# Editing a minibinder against a bacterial ACT domain protein

The surface this binder covered was mostly helical. One helix of the target, an ACT domain-containing protein from Pseudomonadota, presented leucine and methionine side chains. Beside it ran an alanine-rich helix that led into a charged C-terminal tail.

Target sequence: MKDVEIRLEDRPGALSAMAQALGAAGISIEGGGVWRVDGRAVAHFLFDAAAPASETLRARGFHVAAEHPVVSLRLDQETPGQLGLLTGMLGAAGINIAVQYSDHHGQLILVVDDPAGARAIAGAWMQAREARCEGDTDAGDRR

Starting 65-residue binder: MRIRPFRNPLSDSDWALLTPDKKPGEVYVLEIFKSGIYRLYKFEDDRLIKVAESTDLDAVLRLVQ

This is the structural model for those sequences.
Amino acid sequence: MKDVEIRLEDRPGALSAMAQALGAAGISIEGGGVWRVDGRAVAHFLFDAAAPASETLRARGFHVAAEHPVVSLRLDQETPGQLGLLTGMLGAAGINIAVQYSDHHGQLILVVDDPAGARAIAGAWMQAREARCEGDTDAGDRR
Amino acid sequence: MRIRPFRNPLSDSDWALLTPDKKPGEVYVLEIFKSGIYRLYKFEDDRLIKVAESTDLDAVLRLVQ
Repeated sequence: MKDVEIRLEDRPGALSAMAQALGAAGISIEGGGVWRVDGRAVAHFLFDAAAPASETLRARGFHVAAEHPVVSLRLDQETPGQLGLLTGMLGAAGINIAVQYSDHHGQLILVVDDPAGARAIAGAWMQAREARCEGDTDAGDRR
Repeated sequence: MRIRPFRNPLSDSDWALLTPDKKPGEVYVLEIFKSGIYRLYKFEDDRLIKVAESTDLDAVLRLVQ
């Protein structure tokens, strides 16, 4: 998966035109969003790493500013505050998060300045979570 | 090497992210137990793999350099 940063006009139909260009090329959007920043529309959309999203958009006259690697994580959406816990761990390690959204499968998507470090920290969080769940299951009829 | 402590709120251990000076692209995680045990993981293939465990921190850190 990759994140693609696109500069859109802040006007009616701009997002639709971009999405139709991708659709005509058979390219699926897997997540992302559009935000208004300083009178401009900034889009971040998620694509399969093999999809020619940037090339397709540029050929159709769209302004692709960058492509970014992503960190993907599954959070338990039934437990409040997990985003805060994970992002706090990244912040304590000095890892900056530039972009955050969810994909269409409920995964947390992050664009960070240290993707390998972020994945490793997320692995430590996931491992500690699994150890707590296994401990609770092994305890069985603990009051 | 670069050592970046982080808090893992789901763990009673202390944790650090370790980045070697001589092994670009490699990332390690150190778990520090209250018992005084140090557990070293290498992050590889989207998972943590335990590669050492000792009460001797210097011996553990030598594997990262």

The binder's first strand and the following loop reached target L85, M89 and W125, while its other strands lay over the target helix that starts near A116. Each candidate was made from the best design so far and compared with it. All structures and outcomes here were computed, and none was tested experimentally.

## F6W, R7K and E31L

Together, F6W, R7K and E31L were predicted to weaken binding greatly. Binder F6 had nestled against target M89, I121 and A124, whereas R7 and E31 only grazed the target. Tryptophan may have been too bulky for that hydrophobic patch, but the candidate had no reliable modelled placement, so the cause remained open.

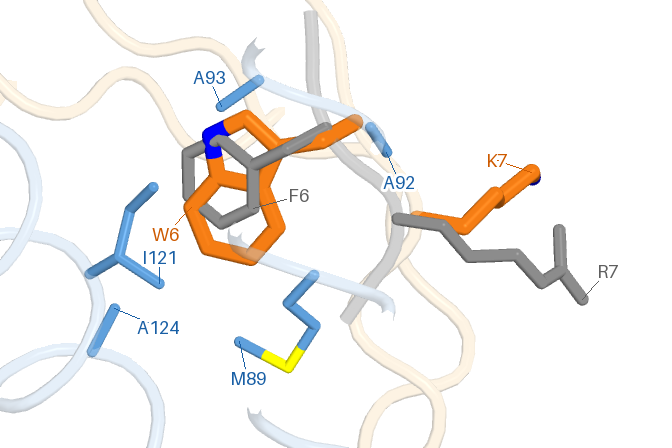
F6W and R7K near target M89, I121 and A124, with old side chains in gray, new ones in orange and target residues in blue. These views use one predicted model apiece and draw its polar contacts as dashes; the text counts only contacts that most of the models share.

## N8Y and L10Y

The pairing of N8Y and L10Y gave a predicted loss. Binder N8 had hydrogen-bonded to the backbone of target A124; tyrosine dropped that bond and rested on M89, W125 and A128. Binder L10 had lain against target W125, A128, R129 and R132, but its replacement bonded to Q82 instead. Binder Y41 also lost hold of target Q127. The larger rings apparently fitted less well, though either could have been responsible.

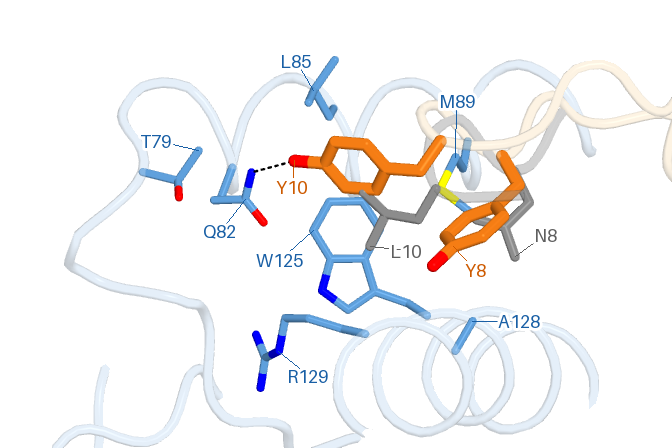
N8Y and L10Y among target Q82, M89, W125 and A128.

## N8D, P9E and E31Y

With N8D, P9E and E31Y, the candidate was expected to be a much weaker binder. No dependable complex emerged. Aspartate lacks the amide that lets binder N8 donate a hydrogen bond, and glutamate put charge where P9 had met hydrophobic target L85 and M89. Both are plausible costs, but neither was separated from E31Y.

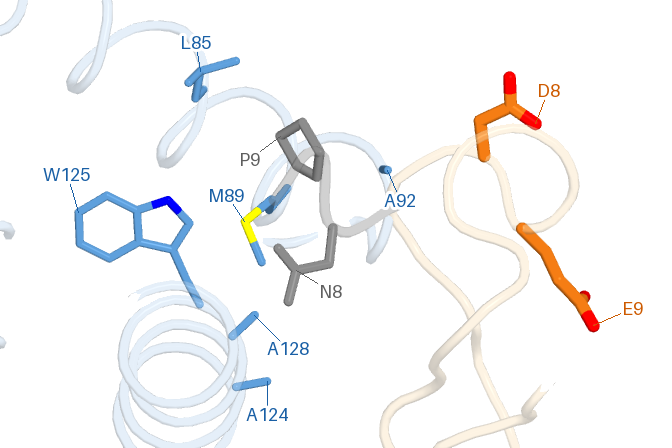
N8D and P9E, laid onto the earlier design's pose, near target L85, M89 and A124.

## E31R and L48W

Combining E31R with L48W was predicted to be strongly deleterious. Binder L48 had covered target G123 and A124, a flat stretch where tryptophan might hold the two proteins apart. E31R also reversed a charge near the target's arginine-rich tail. With the binder's position uncertain, both explanations were guesses.

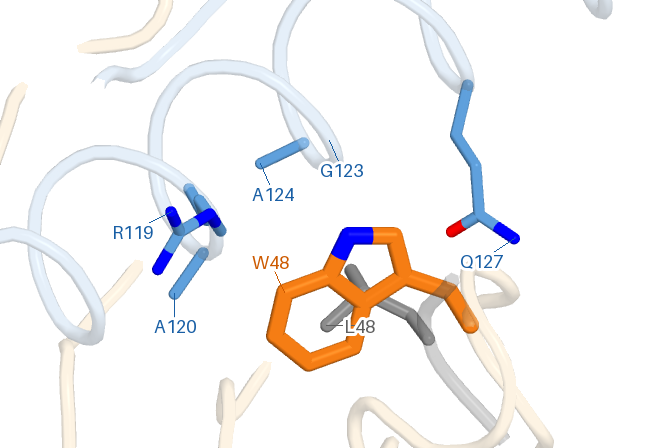
L48W beside target G123, A124 and Q127.

## D12G

D12G was predicted to strengthen binding and was carried forward. Neither aspartate nor glycine made lasting contact with the target, so the effect was presumably indirect, perhaps through glycine's backbone freedom. Binder E31 gained a salt bridge to target R142, although binder R39 approached that same positive charge and L10 lost its backbone hydrogen bond to target R132.

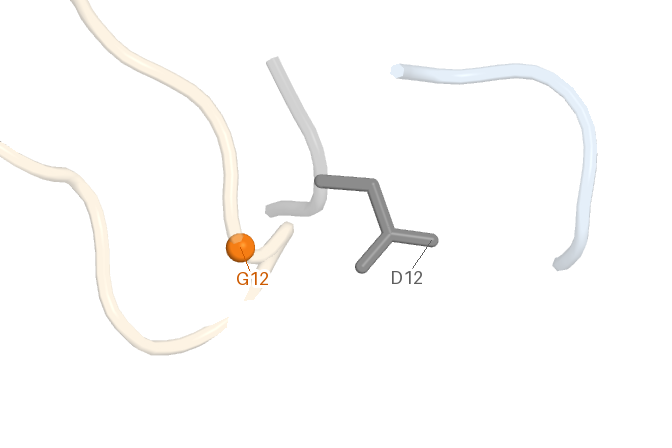
D12G, with no target residue close enough to be drawn.

## P9S

P9S was predicted to be neutral and was not kept. Serine preserved the binder proline's contacts with target L85 and M89 and added a hydrogen bond to the L85 backbone. That bond may merely have offset the loss of proline's rigidity and nonpolar surface.

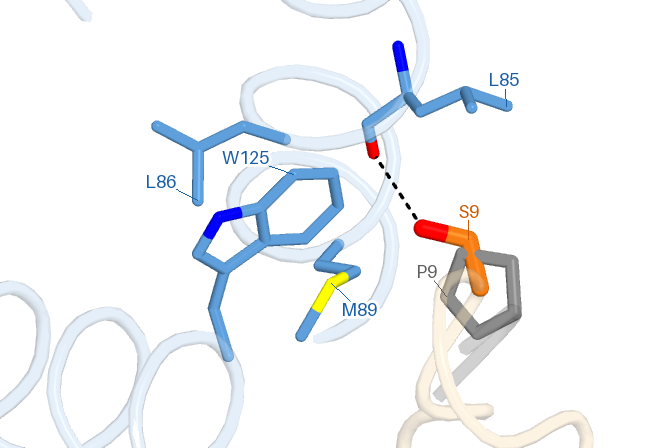
P9S next to target L85 and M89.

## P5M

Predicted binding hardly moved with P5M, so proline stayed. Both side chains only skimmed target A92 and A93, suggesting that methionine's extra length had little to grip. Elsewhere, binder F33 reached target D141 while V27 slipped off target A120.

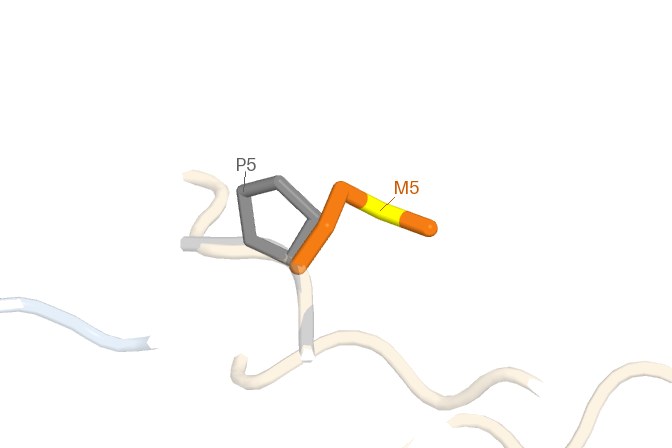
P5M, with no target residue within drawing distance.

## P9V, V27Y and K34D

The edits P9V, V27Y and K34D were expected to hurt. Valine at binder position 9 kept target L85 but lost M89. Binder Y27 hydrogen-bonded to target D114 and touched A116 and G117, giving up valine's contact with A120. D34 made no lasting contact, and the salt bridge from binder E31 to target R142 disappeared. The new hydrogen bond apparently could not cover these losses.

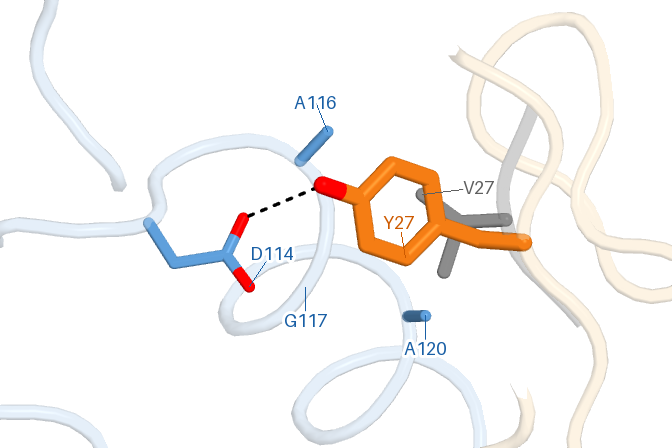
V27Y near target D114, A116, G117 and A120.

## W15E and Y41W

W15E with Y41W produced a predicted gain, and both entered the best design so far. Binder W15 had leaned on target A124, which glutamate scarcely reached. Binder W41 still lay against target Q127, but without tyrosine's hydrogen bond, and F6 lost touch with target A124. These thinner contacts did not explain the gain, and neither edit could be credited alone.

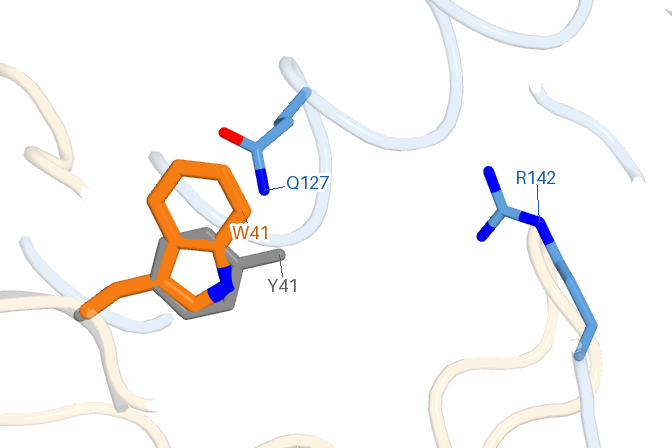
Y41W with target Q127 and R142.

## V27Y, V29I and E31F

A large predicted loss followed V27Y, V29I and E31F. Binder Y27 again traded contact with target A120 for a hydrogen bond to D114. I29 reached target I121 as well as A120, while F31 only brushed Q127, removing an acidic group from near target R142. Larger side chains may have crowded the helix, although no single edit was isolated.

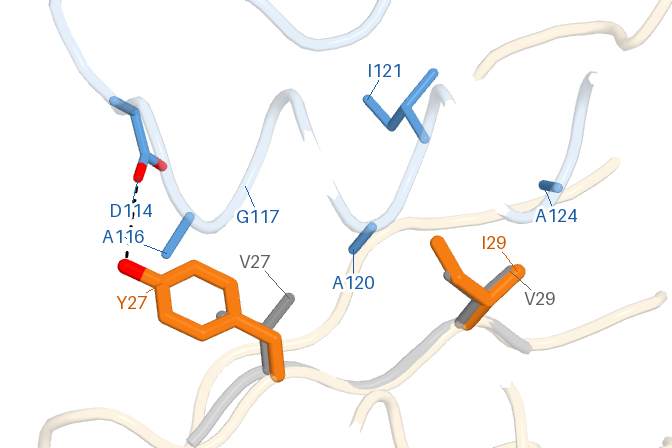
V27Y and V29I along target D114, A116, A120 and I121.

## S11W

On its own, S11W was expected to make a weaker binder. The binder's serine had touched only target R142. Tryptophan spread across Q127, A128, A131, R132, A139 and R142 and hydrogen-bonded to the A128 backbone. Broader contact thus brought no predicted benefit, possibly because the ring strained the binder's loop or displaced the target's tail.

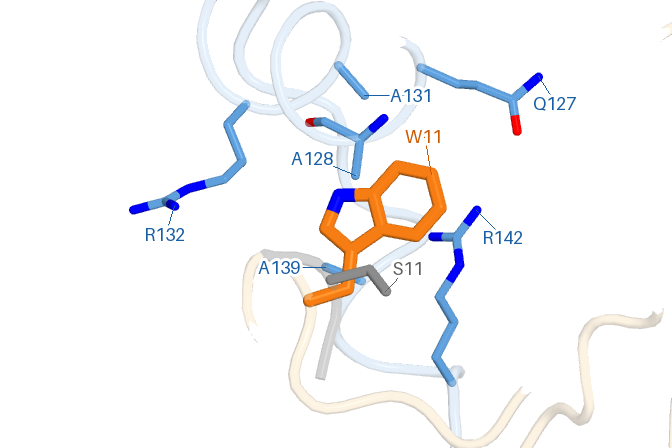
S11W surrounded by target Q127, A128, R132 and R142.

## R7Y

R7Y left predicted binding essentially unchanged and was set aside. Arginine and tyrosine alike made only glancing contact with target M89, so this binder side chain probably contributed little to the interface.

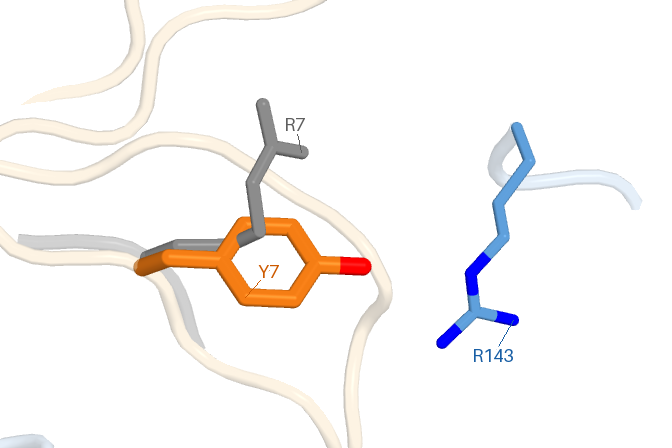
R7Y shown with target R143.

## F33M

The F33M candidate was expected to bind about as well as the best design so far, which stood. Binder F33 had rested on target D141 and R142, and methionine kept only D141. The aromatic ring's contact with the tail seemed dispensable.

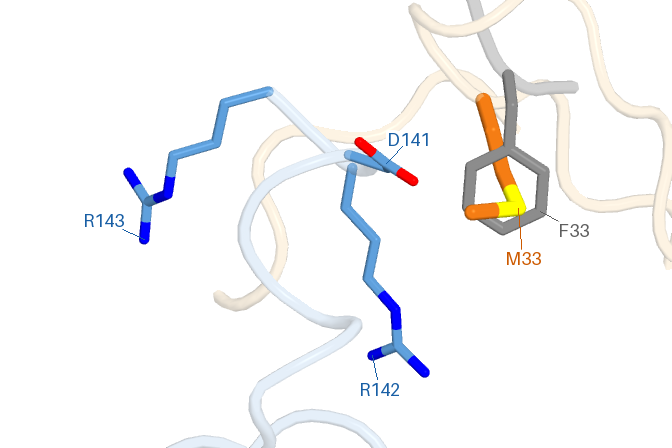
F33M beside target D141, R142 and R143.

## V29A and D46Q

V29A and D46Q together were predicted to weaken binding sharply, and no convincing complex was modelled. Binder V29 had sat on target A120, where alanine could leave a gap. D46Q removed a negative charge lying just within reach of target R119. Either change might have mattered.

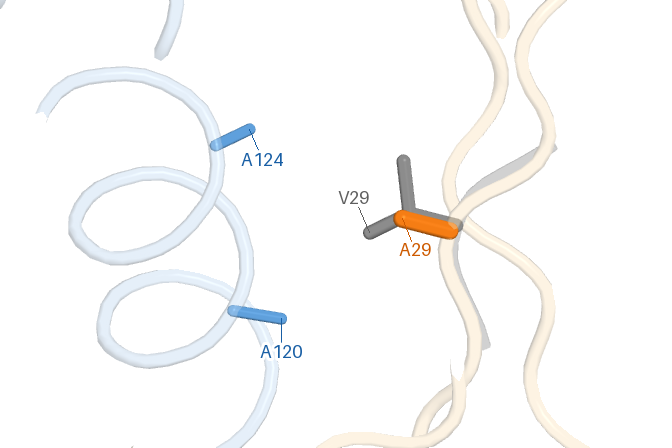
V29A opposite target A120 and A124.

## W41Y, F43A and T55S

The trio W41Y, F43A and T55S was predicted to be beneficial, and all three were carried forward. Restoring tyrosine at binder position 41 recovered the hydrogen bond to target Q127. Binder A43 kept phenylalanine's contact with target A120 but released R119, and D46 now settled against target R119 and M126. Position 55 stayed off the interface. Removing the ring may have allowed a closer fit, but the credit belonged to the set.

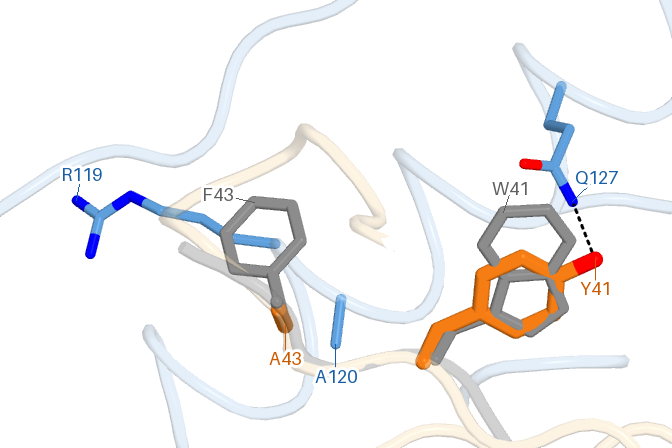
F43A and W41Y facing target R119, A120 and Q127.

## F33L

No real change in binding was predicted for F33L, and phenylalanine remained. Binder F33 now lay against target R143, whereas leucine found no consistent partner. As with methionine, giving up a tail contact appeared to cost little.

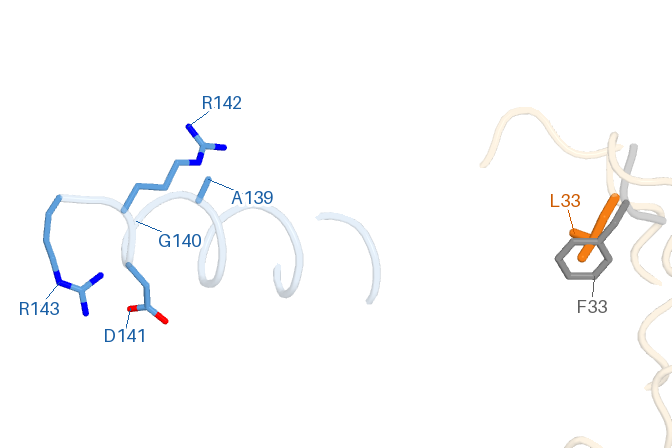
F33L near target D141, R142 and R143.

## S35M

S35M was expected neither to help nor to hurt, and was not adopted. The binder's serine had been at the fringe of target R142, and methionine made no persistent contact. This loop position probably faced mostly solvent.

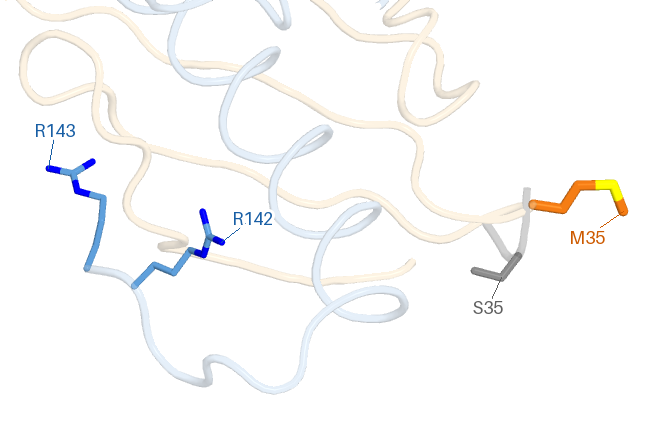
S35M with target R142 and R143.

## S11G

For S11G, the predicted loss was large. Binder S11 by now only grazed target A128, and glycine lightly touched A128 and R142, so the contacts offered no explanation. Next to G12, another glycine may have made the loop too flexible. Alongside the tryptophan result, this suggested that serine supported the loop's shape.

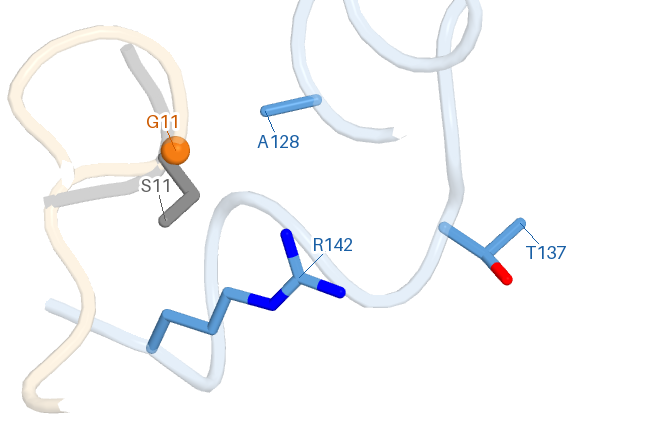
S11G near target A128, T137 and R142.

## F6V, R39K and L48V

F6V, R39K and L48V were expected to yield a far weaker binder. Valine at binder position 6 left target M89 and I121 for A92 and A93. K39 exchanged arginine's unfavorable closeness to target R143 for a salt bridge with D138, and V48 kept target G123 and A124 while adding Q127. Binder Y41 lost its hydrogen bond to Q127, and D46 left target M126. Losing the phenylalanine's hydrophobic fit was a plausible cause, though it was not tested alone.

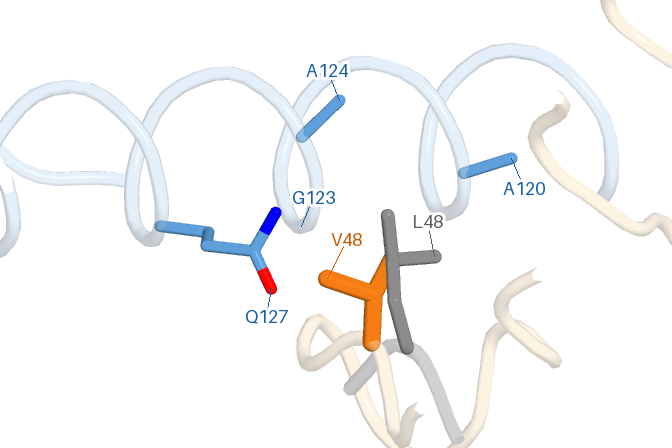
L48V against target G123, A124 and Q127.

## The best design overall

The best design came from the W41Y, F43A and T55S candidate. It differed from the start by D12G, W15E, F43A and T55S, with position 41 back at tyrosine. It had a confidently modelled interface and was predicted to bind far more strongly than the starting design.

Final sequence: MRIRPFRNPLSGSDEALLTPDKKPGEVYVLEIFKSGIYRLYKAEDDRLIKVAESSDLDAVLRLVQ

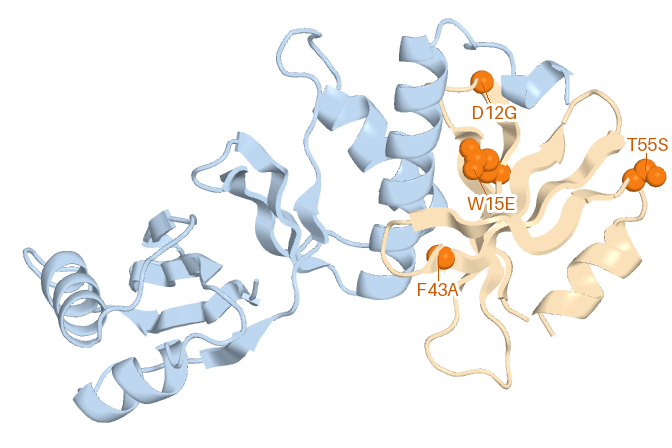
The whole final complex, with the target in pale blue, the binder in pale orange and side chains that differ from the start as orange spheres.

## What this target wants from a binder

The predictions favored a close hydrophobic fit, supported by well-placed polar groups. On the binder's first strand and loop, that meant phenylalanine at 6 against target M89 and I121, asparagine at 8 bonding to the A124 backbone, proline or serine at 9 over L85 and M89, and leucine at 10 against W125 and its neighbors. Binder R4 kept its salt bridge to target D114, though it was never varied.

Along the target's alanine-rich helix, the favored design used modest nonpolar side chains: valines at binder positions 27 and 29, alanine at 43 and leucine at 48. Binder Y41 supplied a hydrogen bond to target Q127, and D46 lay against R119 and M126. Away from the main contacts, the predictions preferred serine at binder position 11 and glycine at 12, while the edits tried singly at 5, 7, 33 and 35 made little difference.

The predictions argued against replacing S11 with either tryptophan or glycine. They also discouraged large aromatics at binder positions 8, 10 and 27, resizing 6, 29 or 48, and replacing E31, though those warnings all rested on combined edits. Extra contacts with the target's charged tail were no reliable route to stronger predicted binding.